Reworking a minibinder against Toxin PIN

The starting design is a helical minibinder of 73 residues, modelled against a patch of helices and loops on Toxin PIN from Bacteroidales. Every structure and change in binding described here is a computer prediction, with nothing measured.

Target sequence: MRYLIDTNILLFYASDDFDSLTSDVLQILDDYENRIYVSSESVKEAIHLFQNNRIKTKKWKSARDIFSFIENDWGITIDYIQKEHLYTFAGLETVSGHNDPADRLIIAQAITEKMPLISSDHKFELYREYHLDFIYNKR

Starting design: SFAEDFEDFEEAFRERFPEPLRRFVEIVERGKFSEEDIEFLRDFYEDLFARFFKRFLEKVARKEEKEKKEKKQ

Structure prediction before any mutation:
Amino acid sequence: MRYLIDTNILLFYASDDFDSLTSDVLQILDDYENRIYVSSESVKEAIHLFQNNRIKTKKWKSARDIFSFIENDWGITIDYIQKEHLYTFAGLETVSGHNDPADRLIIAQAITEKMPLISSDHKFELYREYHLDFIYNKR
Amino acid sequence: SFAEDFEDFEEAFRERFPEPLRRFVEIVERGKFSEEDIEFLRDFYEDLFARFFKRFLEKVARKEEKEKKEKKQ
């Protein structure tokens, strides 16, 4: 099964904060039959946060280290934003109550690829009417 | 069979963690261990292999339990 994680889930990996993941989410992430993806949009945000000293980690020596950690240490595949994701994103501008462009683009990516999206943000529930398969990590 | 299930686990683990596994094999084949190599090998076992192997064993146990229930019918 393929799963997409949002930025905050990626940041829990970066900070070794696995206590913030529910047992159900951990079971998905630790299942060797699953393929775990993260949006390139989330990678961009994580790089930005690291460069601005907003990530507390002892393992990263530079922002570029995140690529090796994602793909090798955490076994997560980077899913790069494509034209078809942007087409879906353009249709989401009418959803009231949630207006973070980075989050909306990640949601659009999950909808386009029909991939369950794991997130700690309960507001993602608003996108089920657009066929988002949302897995809520209640912190 | 268990052997077939374990082969599936090995293939999935290799597909998900190709670089850590490559490094593990490289260290073993070289035959000399630096302090950095020992730290890597410990992390490989504790952080990667043990977590995913525990999940594998849980799946095997559930499969065997289902098979026992089906035979009692």
């Amino acid at each position: 099964m393929r799963y997409l994680i949002d930025t905050n889930i990626l940041l829990f990996y970066a900070s070794d904060d696995f206590d913030s993941l529910t047992s159900d989410v951990l079971q998905i992430l630790d299942d060797y039959e699953n393929r775990i993806y993260v949006s390139s949009e989330s990678v961009k945000e994580a790089i930005h946060l690291f460069q601005n000293n907003r990530i507390k980690t002892k393992k990263w020596k530079s922002a570029r280290d995140i690529f090796s950690f994602i793909e090798n240490d955490w076994g997560i595949t980077i899913d790069y934003i494509q034209k078809e994701h942007l087409y879906t994103f353009a249709g989401l501008e009418t959803v009231s109550g949630h207006n973070d462009p980075a989050d909306r683009l990640i949601i659009a990516q999950a909808i386009t690829e029909k991939m369950p999206l794991i997130s700690s943000d309960h507001k993602f529930e608003l996108y089920r009417e657009y066929h988002l398969d949302f897995i809520y990590n209640k912190r | 069979s268990f052997a077939e299930d374990f082969e599936d686990f090995e293939e999935a683990f290799r597909e998900r963690f190709p670089e850590p596994l490559r490094r593990f094999v490289e260290i073993v084949e070289r035959g000399k261990f630096s302090e950095e190599d020992i730290e890597f090998l410990r992390d490989f076992y504790e952080d990667l292999f043990a977590r995913f192997f525990k999940r594998f064993l849980e799946k095997v146990a559930r499969k065997e339990e289902k098979e026992k229930k089906e035979k009692k019918q």

The binder's F9 and A12 in helix 1, and F52, R55, F56 and K59 in helix 3, gather around the target's Y32. Binder R51 and K59 form salt bridges with the acidic target residues D30, D31 and E33, while binder R16 hydrogen-bonds to the target's backbone. Where helix 1 turns into helix 2, the binder rests against target N72, W74 and G75. Each trial alters the best binder so far, called the working design.

Trial 1 makes the substitutions P20L, in helix 2 against target N72, and R55V, where the arginine lies along target Q27, D31 and Y32. The variant scores below the starting design and cannot be placed reliably on the target. Losing a long, positive side chain beside an acidic loop may be the cost, though the proline could matter too.

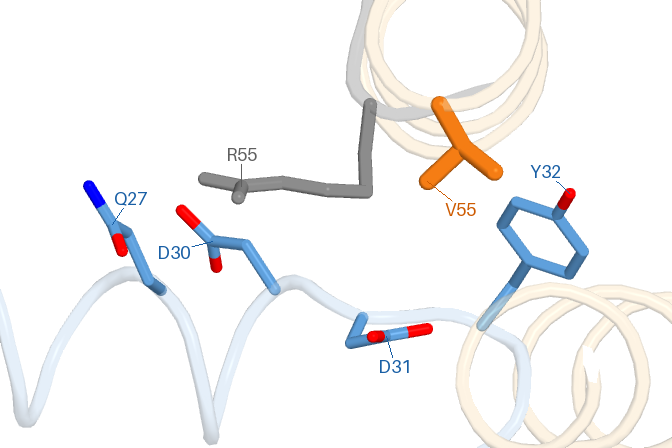
R55V near target Q27, D30, D31 and Y32, overlaid on the earlier pose, with the old side chain gray, the new one orange and target residues blue. The close-ups each come from a single predicted structure, whose polar contacts are dashed; a bond that most other predictions lack is treated as absent in the text.

Trial 2 pairs D47N and F52P in helix 3. The aspartate has no stable contact, while the phenylalanine rests on target D30, D31 and Y32. The pair is predicted to be tolerated, with no real gain, and is not kept. Proline usually disrupts a helix, and with the binding pose uncertain, this tolerance goes unexplained.

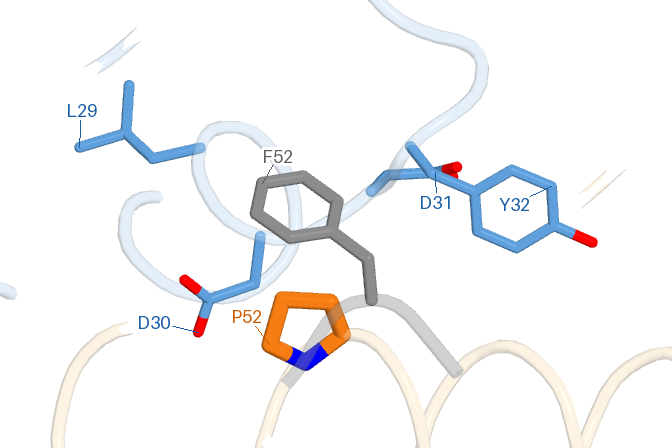
F52P beside target L29, D30, D31 and Y32.

Trial 3 tries R55H and F56A, replacing neighbours that both touch target Y32. It underperforms in silico and yields no dependable pose. Histidine is shorter than arginine and mostly neutral, and alanine has no ring, so either could leave the target loop less well covered.

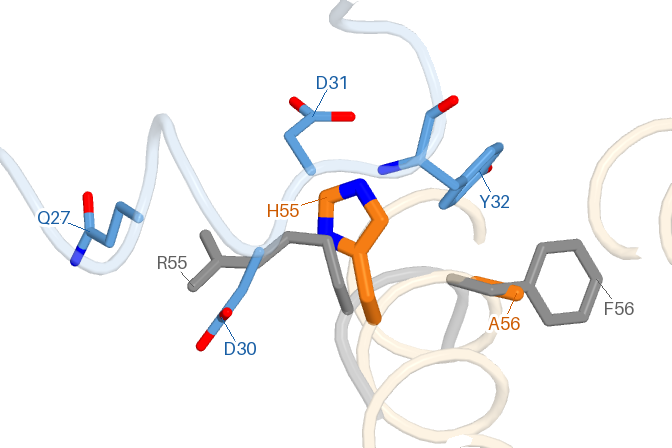
R55H and F56A overlaid on the earlier pose, near target Q27, D30, D31 and Y32.

Trial 4 combines I38V, at a helix 3 position without a regular target partner, with F52P and R55V, both facing target D31 and Y32. It comes out behind in the prediction, its placement unresolved. R55V is a suspect again, although it is not isolated.

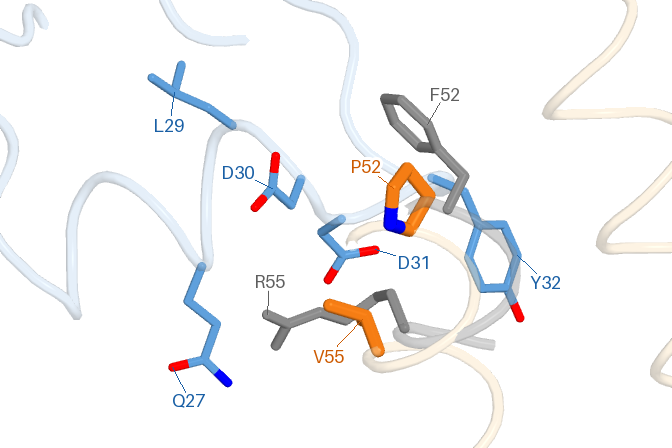
R55V and F52P with target Q27, L29, D30, D31 and Y32.

Trial 5 makes one substitution, E19N, where the helix 2 glutamate leans on target N72. It outperforms the starting design in silico and becomes the working design. The asparagine hydrogen-bonds to target S68 and D73, and its backbone bonds to that of N72. A neutral amide probably suits this spot because it can donate a hydrogen bond to D73, which glutamate would tend to repel.

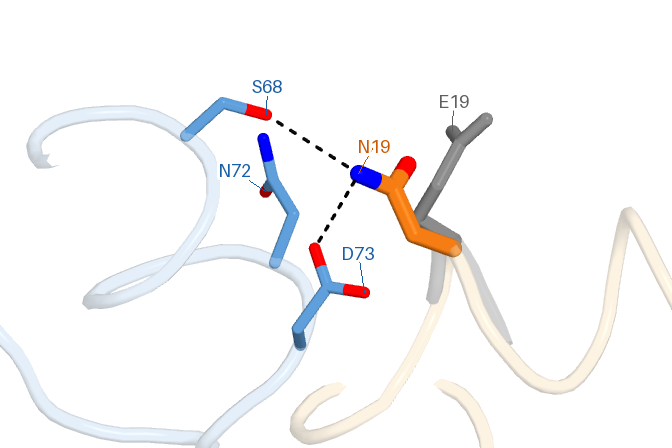
E19N with target S68, N72 and D73, the old binder overlaid on the new pose.

Trial 6 applies D47N and F52P to this design, in which binder D47 still lacks a partner and F52 touches target D30 and Y32. The pair scores far below the working design, with no trustworthy pose. Perhaps a proline in helix 3 costs more once there is a better interface to disturb.

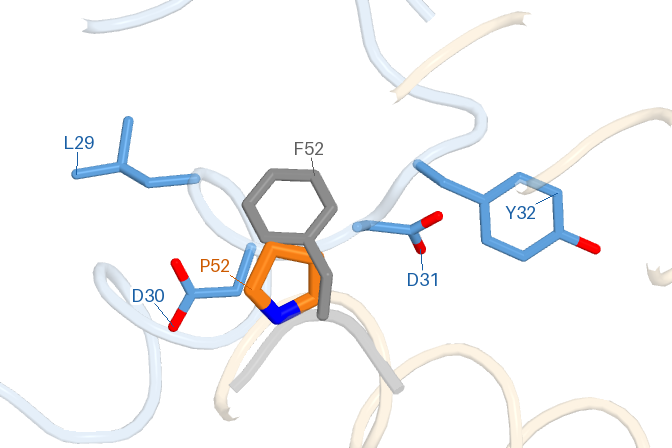
F52P overlaid on the earlier pose, beside target L29, D30, D31 and Y32.

Trial 7 brings together F9I, R55Y and K59R. The phenylalanine touches target Y32, the arginine forms a salt bridge with D31, and the lysine bridges to both D31 and E33. The combination is predicted to be severely damaging. No clear pose emerges, but giving up an aromatic contact and a charge pair together is a plausible cause.

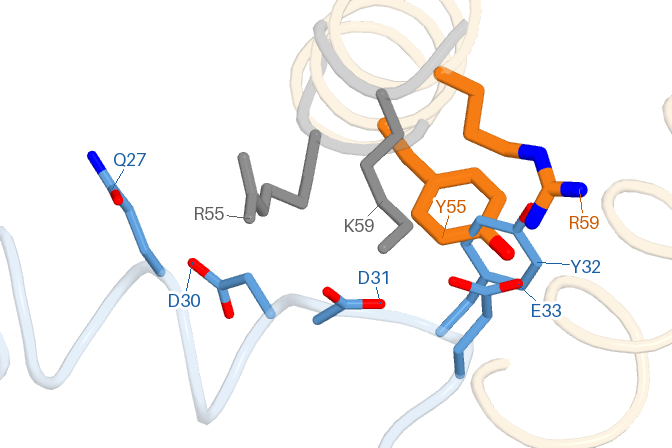
K59R and R55Y overlaid on the earlier pose, near target Q27, D30, D31, Y32 and E33.

Trial 8 consists of R16K, P18V and R51A. Binder R16 bonds to the target backbone at L29 and G75, binder P18 touches target N72, and binder R51 pairs with target D30. The variant falls far behind in the prediction and has no settled placement. Lysine lacks arginine's broad array of hydrogen-bond donors and alanine cannot form a salt bridge, so both may contribute.

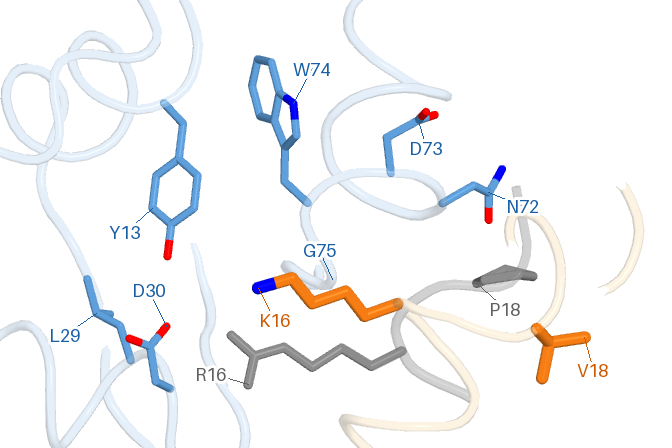
R16K and P18V overlaid on the earlier pose, among target residues including L29, N72, W74 and G75.

Trial 9 introduces D47N and L48Y at two helix 3 positions with no consistent target contact. It scores above the working design, and both substitutions are carried forward. The asparagine now touches target F18, and the tyrosine meets the target aromatics Y13, F18 and W74. The gain may come from this wider footprint, from shedding a negative charge near an acidic surface, or both.

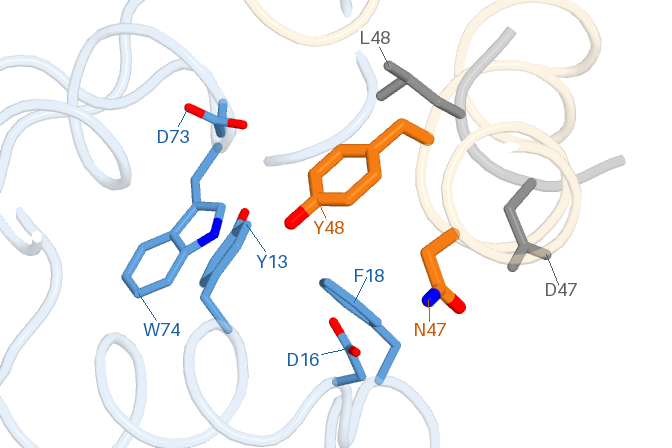
L48Y and D47N with target Y13, D16, F18, D73 and W74.

Trial 10 changes those same residues on the aromatic patch, with N47W and Y48R. It underperforms badly in silico. The tryptophan finds no lasting contact, the arginine keeps only target W74, and binder R55 loses a hydrogen bond to the backbone of target Q27. Poorer packing is a possible reason, but the two effects cannot be separated.

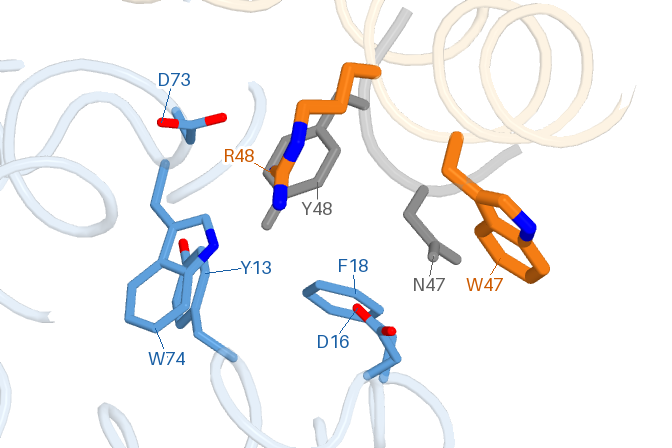
Y48R and N47W with target Y13, D16, F18, D73 and W74.

Trial 11 tests F52P alone, removing the ring that lies on target D30 and Y32. The substitution is predicted to be damaging. Proline only grazes D30, and binder R16 rearranges its bonds to the target backbone. Lost packing and a strained helix are likely costs in this design, although trial 2 shows that the penalty depends on context.

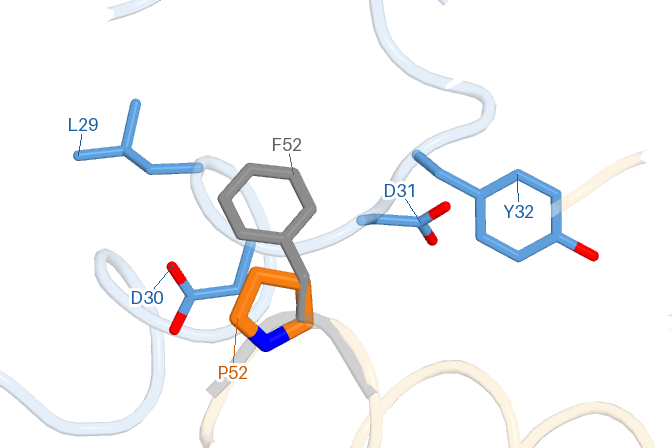
F52P next to target L29, D30, D31 and Y32.

Trial 12 makes D5I, P18T and R51K. The helix 1 aspartate just brushes target Y32, the proline touches target N72, and the arginine lies on target F18 while pairing with D30. The result scores far below the working design. Threonine gains a backbone bond to N72 and isoleucine adds little, while lysine loses both the salt bridge and the F18 contact. This suggests that position 51 needs arginine's reach and shape as well as its charge.

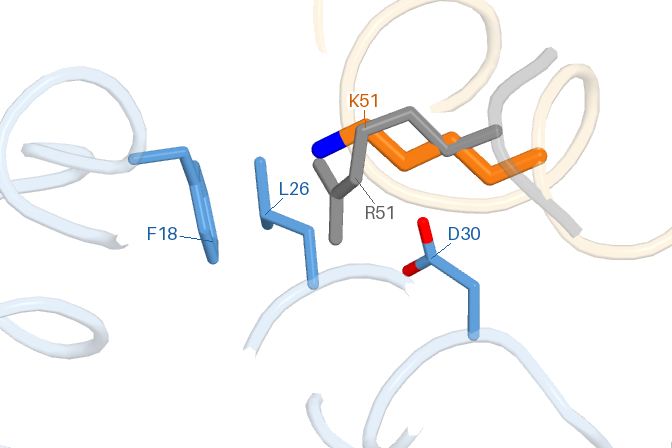
R51K with target F18, L26 and D30.

Trial 13 pairs A12W, against target Y32, with R55V, where the arginine now bonds to the backbone of target Q27 and forms a salt bridge with D31. The prediction puts it far behind. Tryptophan adds a hydrogen bond to the Y32 backbone, but valine touches only target D30, and binder R16 loses two bonds to the target backbone. Those polar losses probably outweigh the gain.

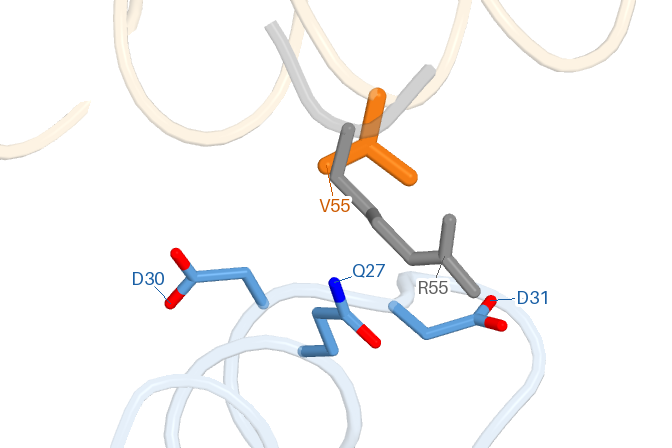
R55V with target Q27, D30 and D31.

Trial 14 makes only R16E, at the helix 1 arginine that bonds to the target backbone at D31 and G75. It is predicted to be highly damaging, and the binder's position becomes uncertain. A likely reason is that glutamate cannot donate hydrogen bonds to backbone carbonyls and brings negative charge to an already acidic surface.

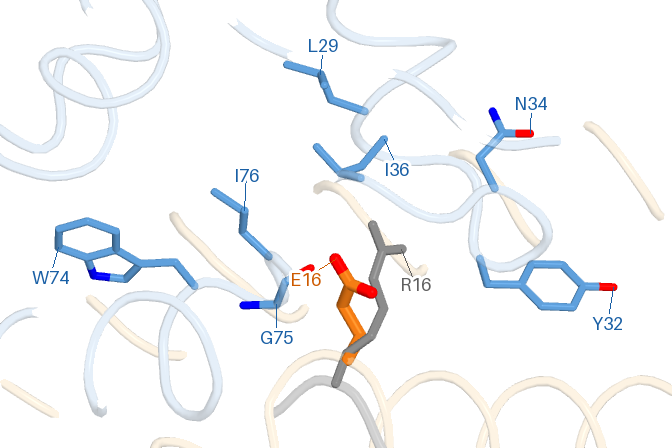
R16E overlaid on the earlier pose, among target residues including L29, N34, W74 and G75.

Trial 15 combines P18K, Y48K and R62E. The proline touches target N72, the tyrosine sits on target Y13, F18 and W74, and the helix 3 arginine has no stable contact. The variant comes out ahead in the prediction, and all three substitutions are kept. Binder K18 makes a backbone bond with target N72, and the backbone of binder R16 pairs with target W74 and G75. Binder K48 retains only W74, and E62 stays out of contact. The tyrosine ring is evidently dispensable here, perhaps offset by the backbone pairing and by two lysines near an acidic surface.

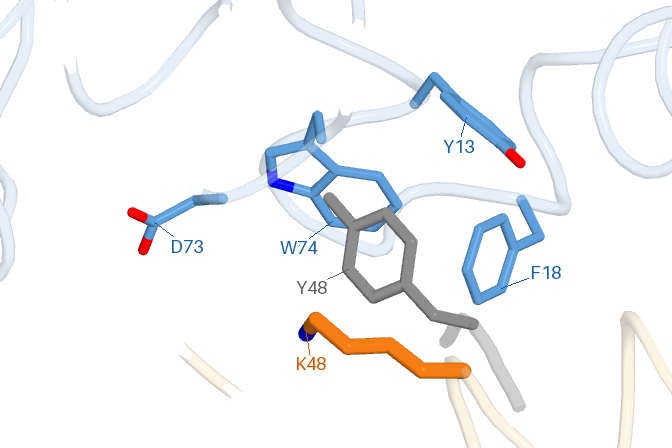
Y48K with target Y13, F18, D73 and W74.

Trial 16 tries D8R in helix 1, where the aspartate hardly reaches target Y32, and F56I, where the phenylalanine rests against it. The pair underperforms by a wide margin in silico. Both new side chains touch Y32, so the contacts do not explain the drop, though isoleucine may be a poor stand-in for a flat ring.

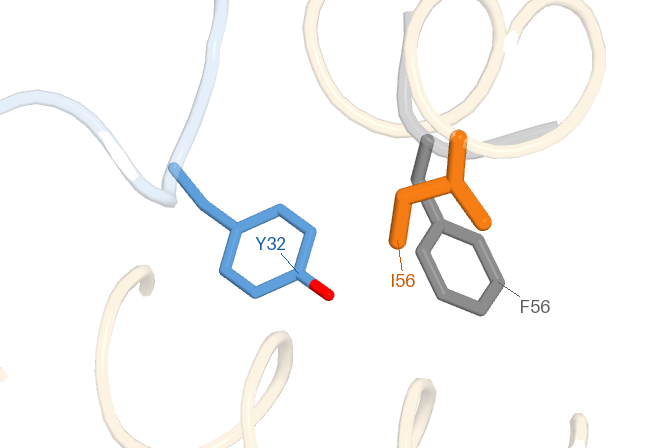
F56I beside target Y32.

Trial 17 makes N19K and K48D. The asparagine hydrogen-bonds to target S68, N72 and D73, and the lysine lies on target W74. This variant scores far below the working design. Binder K19 keeps the S68 bond and forms a salt bridge with D73 but loses the backbone bond to N72. Binder D48 has no lasting contact, and R16 loses several bonds to the target backbone. Disturbed backbone pairing and the added acid could each be responsible.

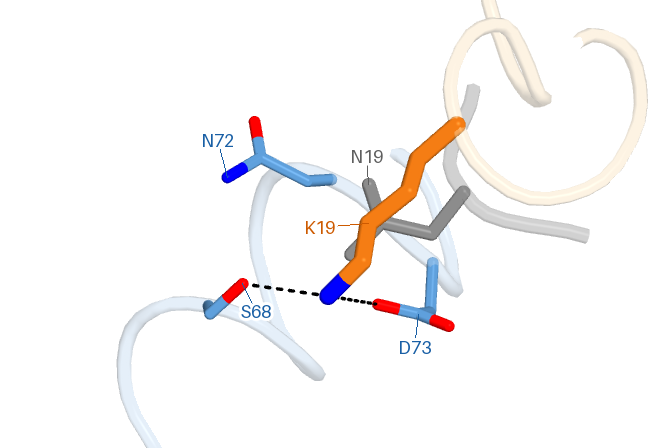
N19K with target S68, N72 and D73.

The best design overall is the one from trial 15, which carries P18K, E19N, D47N, L48K and R62E relative to the start. It scores far above the starting design, and its interface is predicted with confidence.

Final design: SFAEDFEDFEEAFRERFKNPLRRFVEIVERGKFSEEDIEFLRDFYENKFARFFKRFLEKVAEKEEKEKKEKKQ

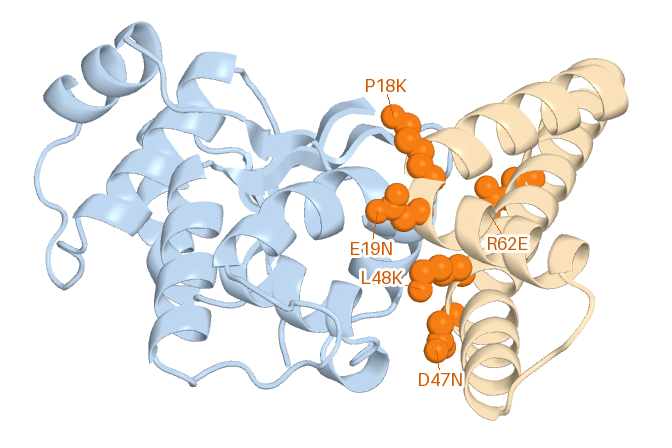
The final complex, with the target pale blue, the binder pale orange and the side chains that differ from the start as orange spheres.

Against this target, the predictions favor long, positive side chains along the acidic stretch: binder R51 at target D30, R55 at D31, and K59 at D31 and E33. They also favor arginine at binder position 16 to hydrogen-bond with the target backbone. Phenylalanines at binder positions 9, 52 and 56 supply packing around target D30 and Y32, alongside a small alanine at 12, though of these only position 52 is tested alone.

At binder position 19, the predictions prefer a neutral amide that can bond to target S68 and D73, with the nearby backbone paired to N72. Asparagine at 47 and tyrosine or lysine at 48 extend the binder toward target F18 and W74, although that evidence comes from combined substitutions. The predictions argue against acids at binder positions 16 and 19, and probably 48, against proline at 52, and against replacing the interface arginines, possibly even with lysine.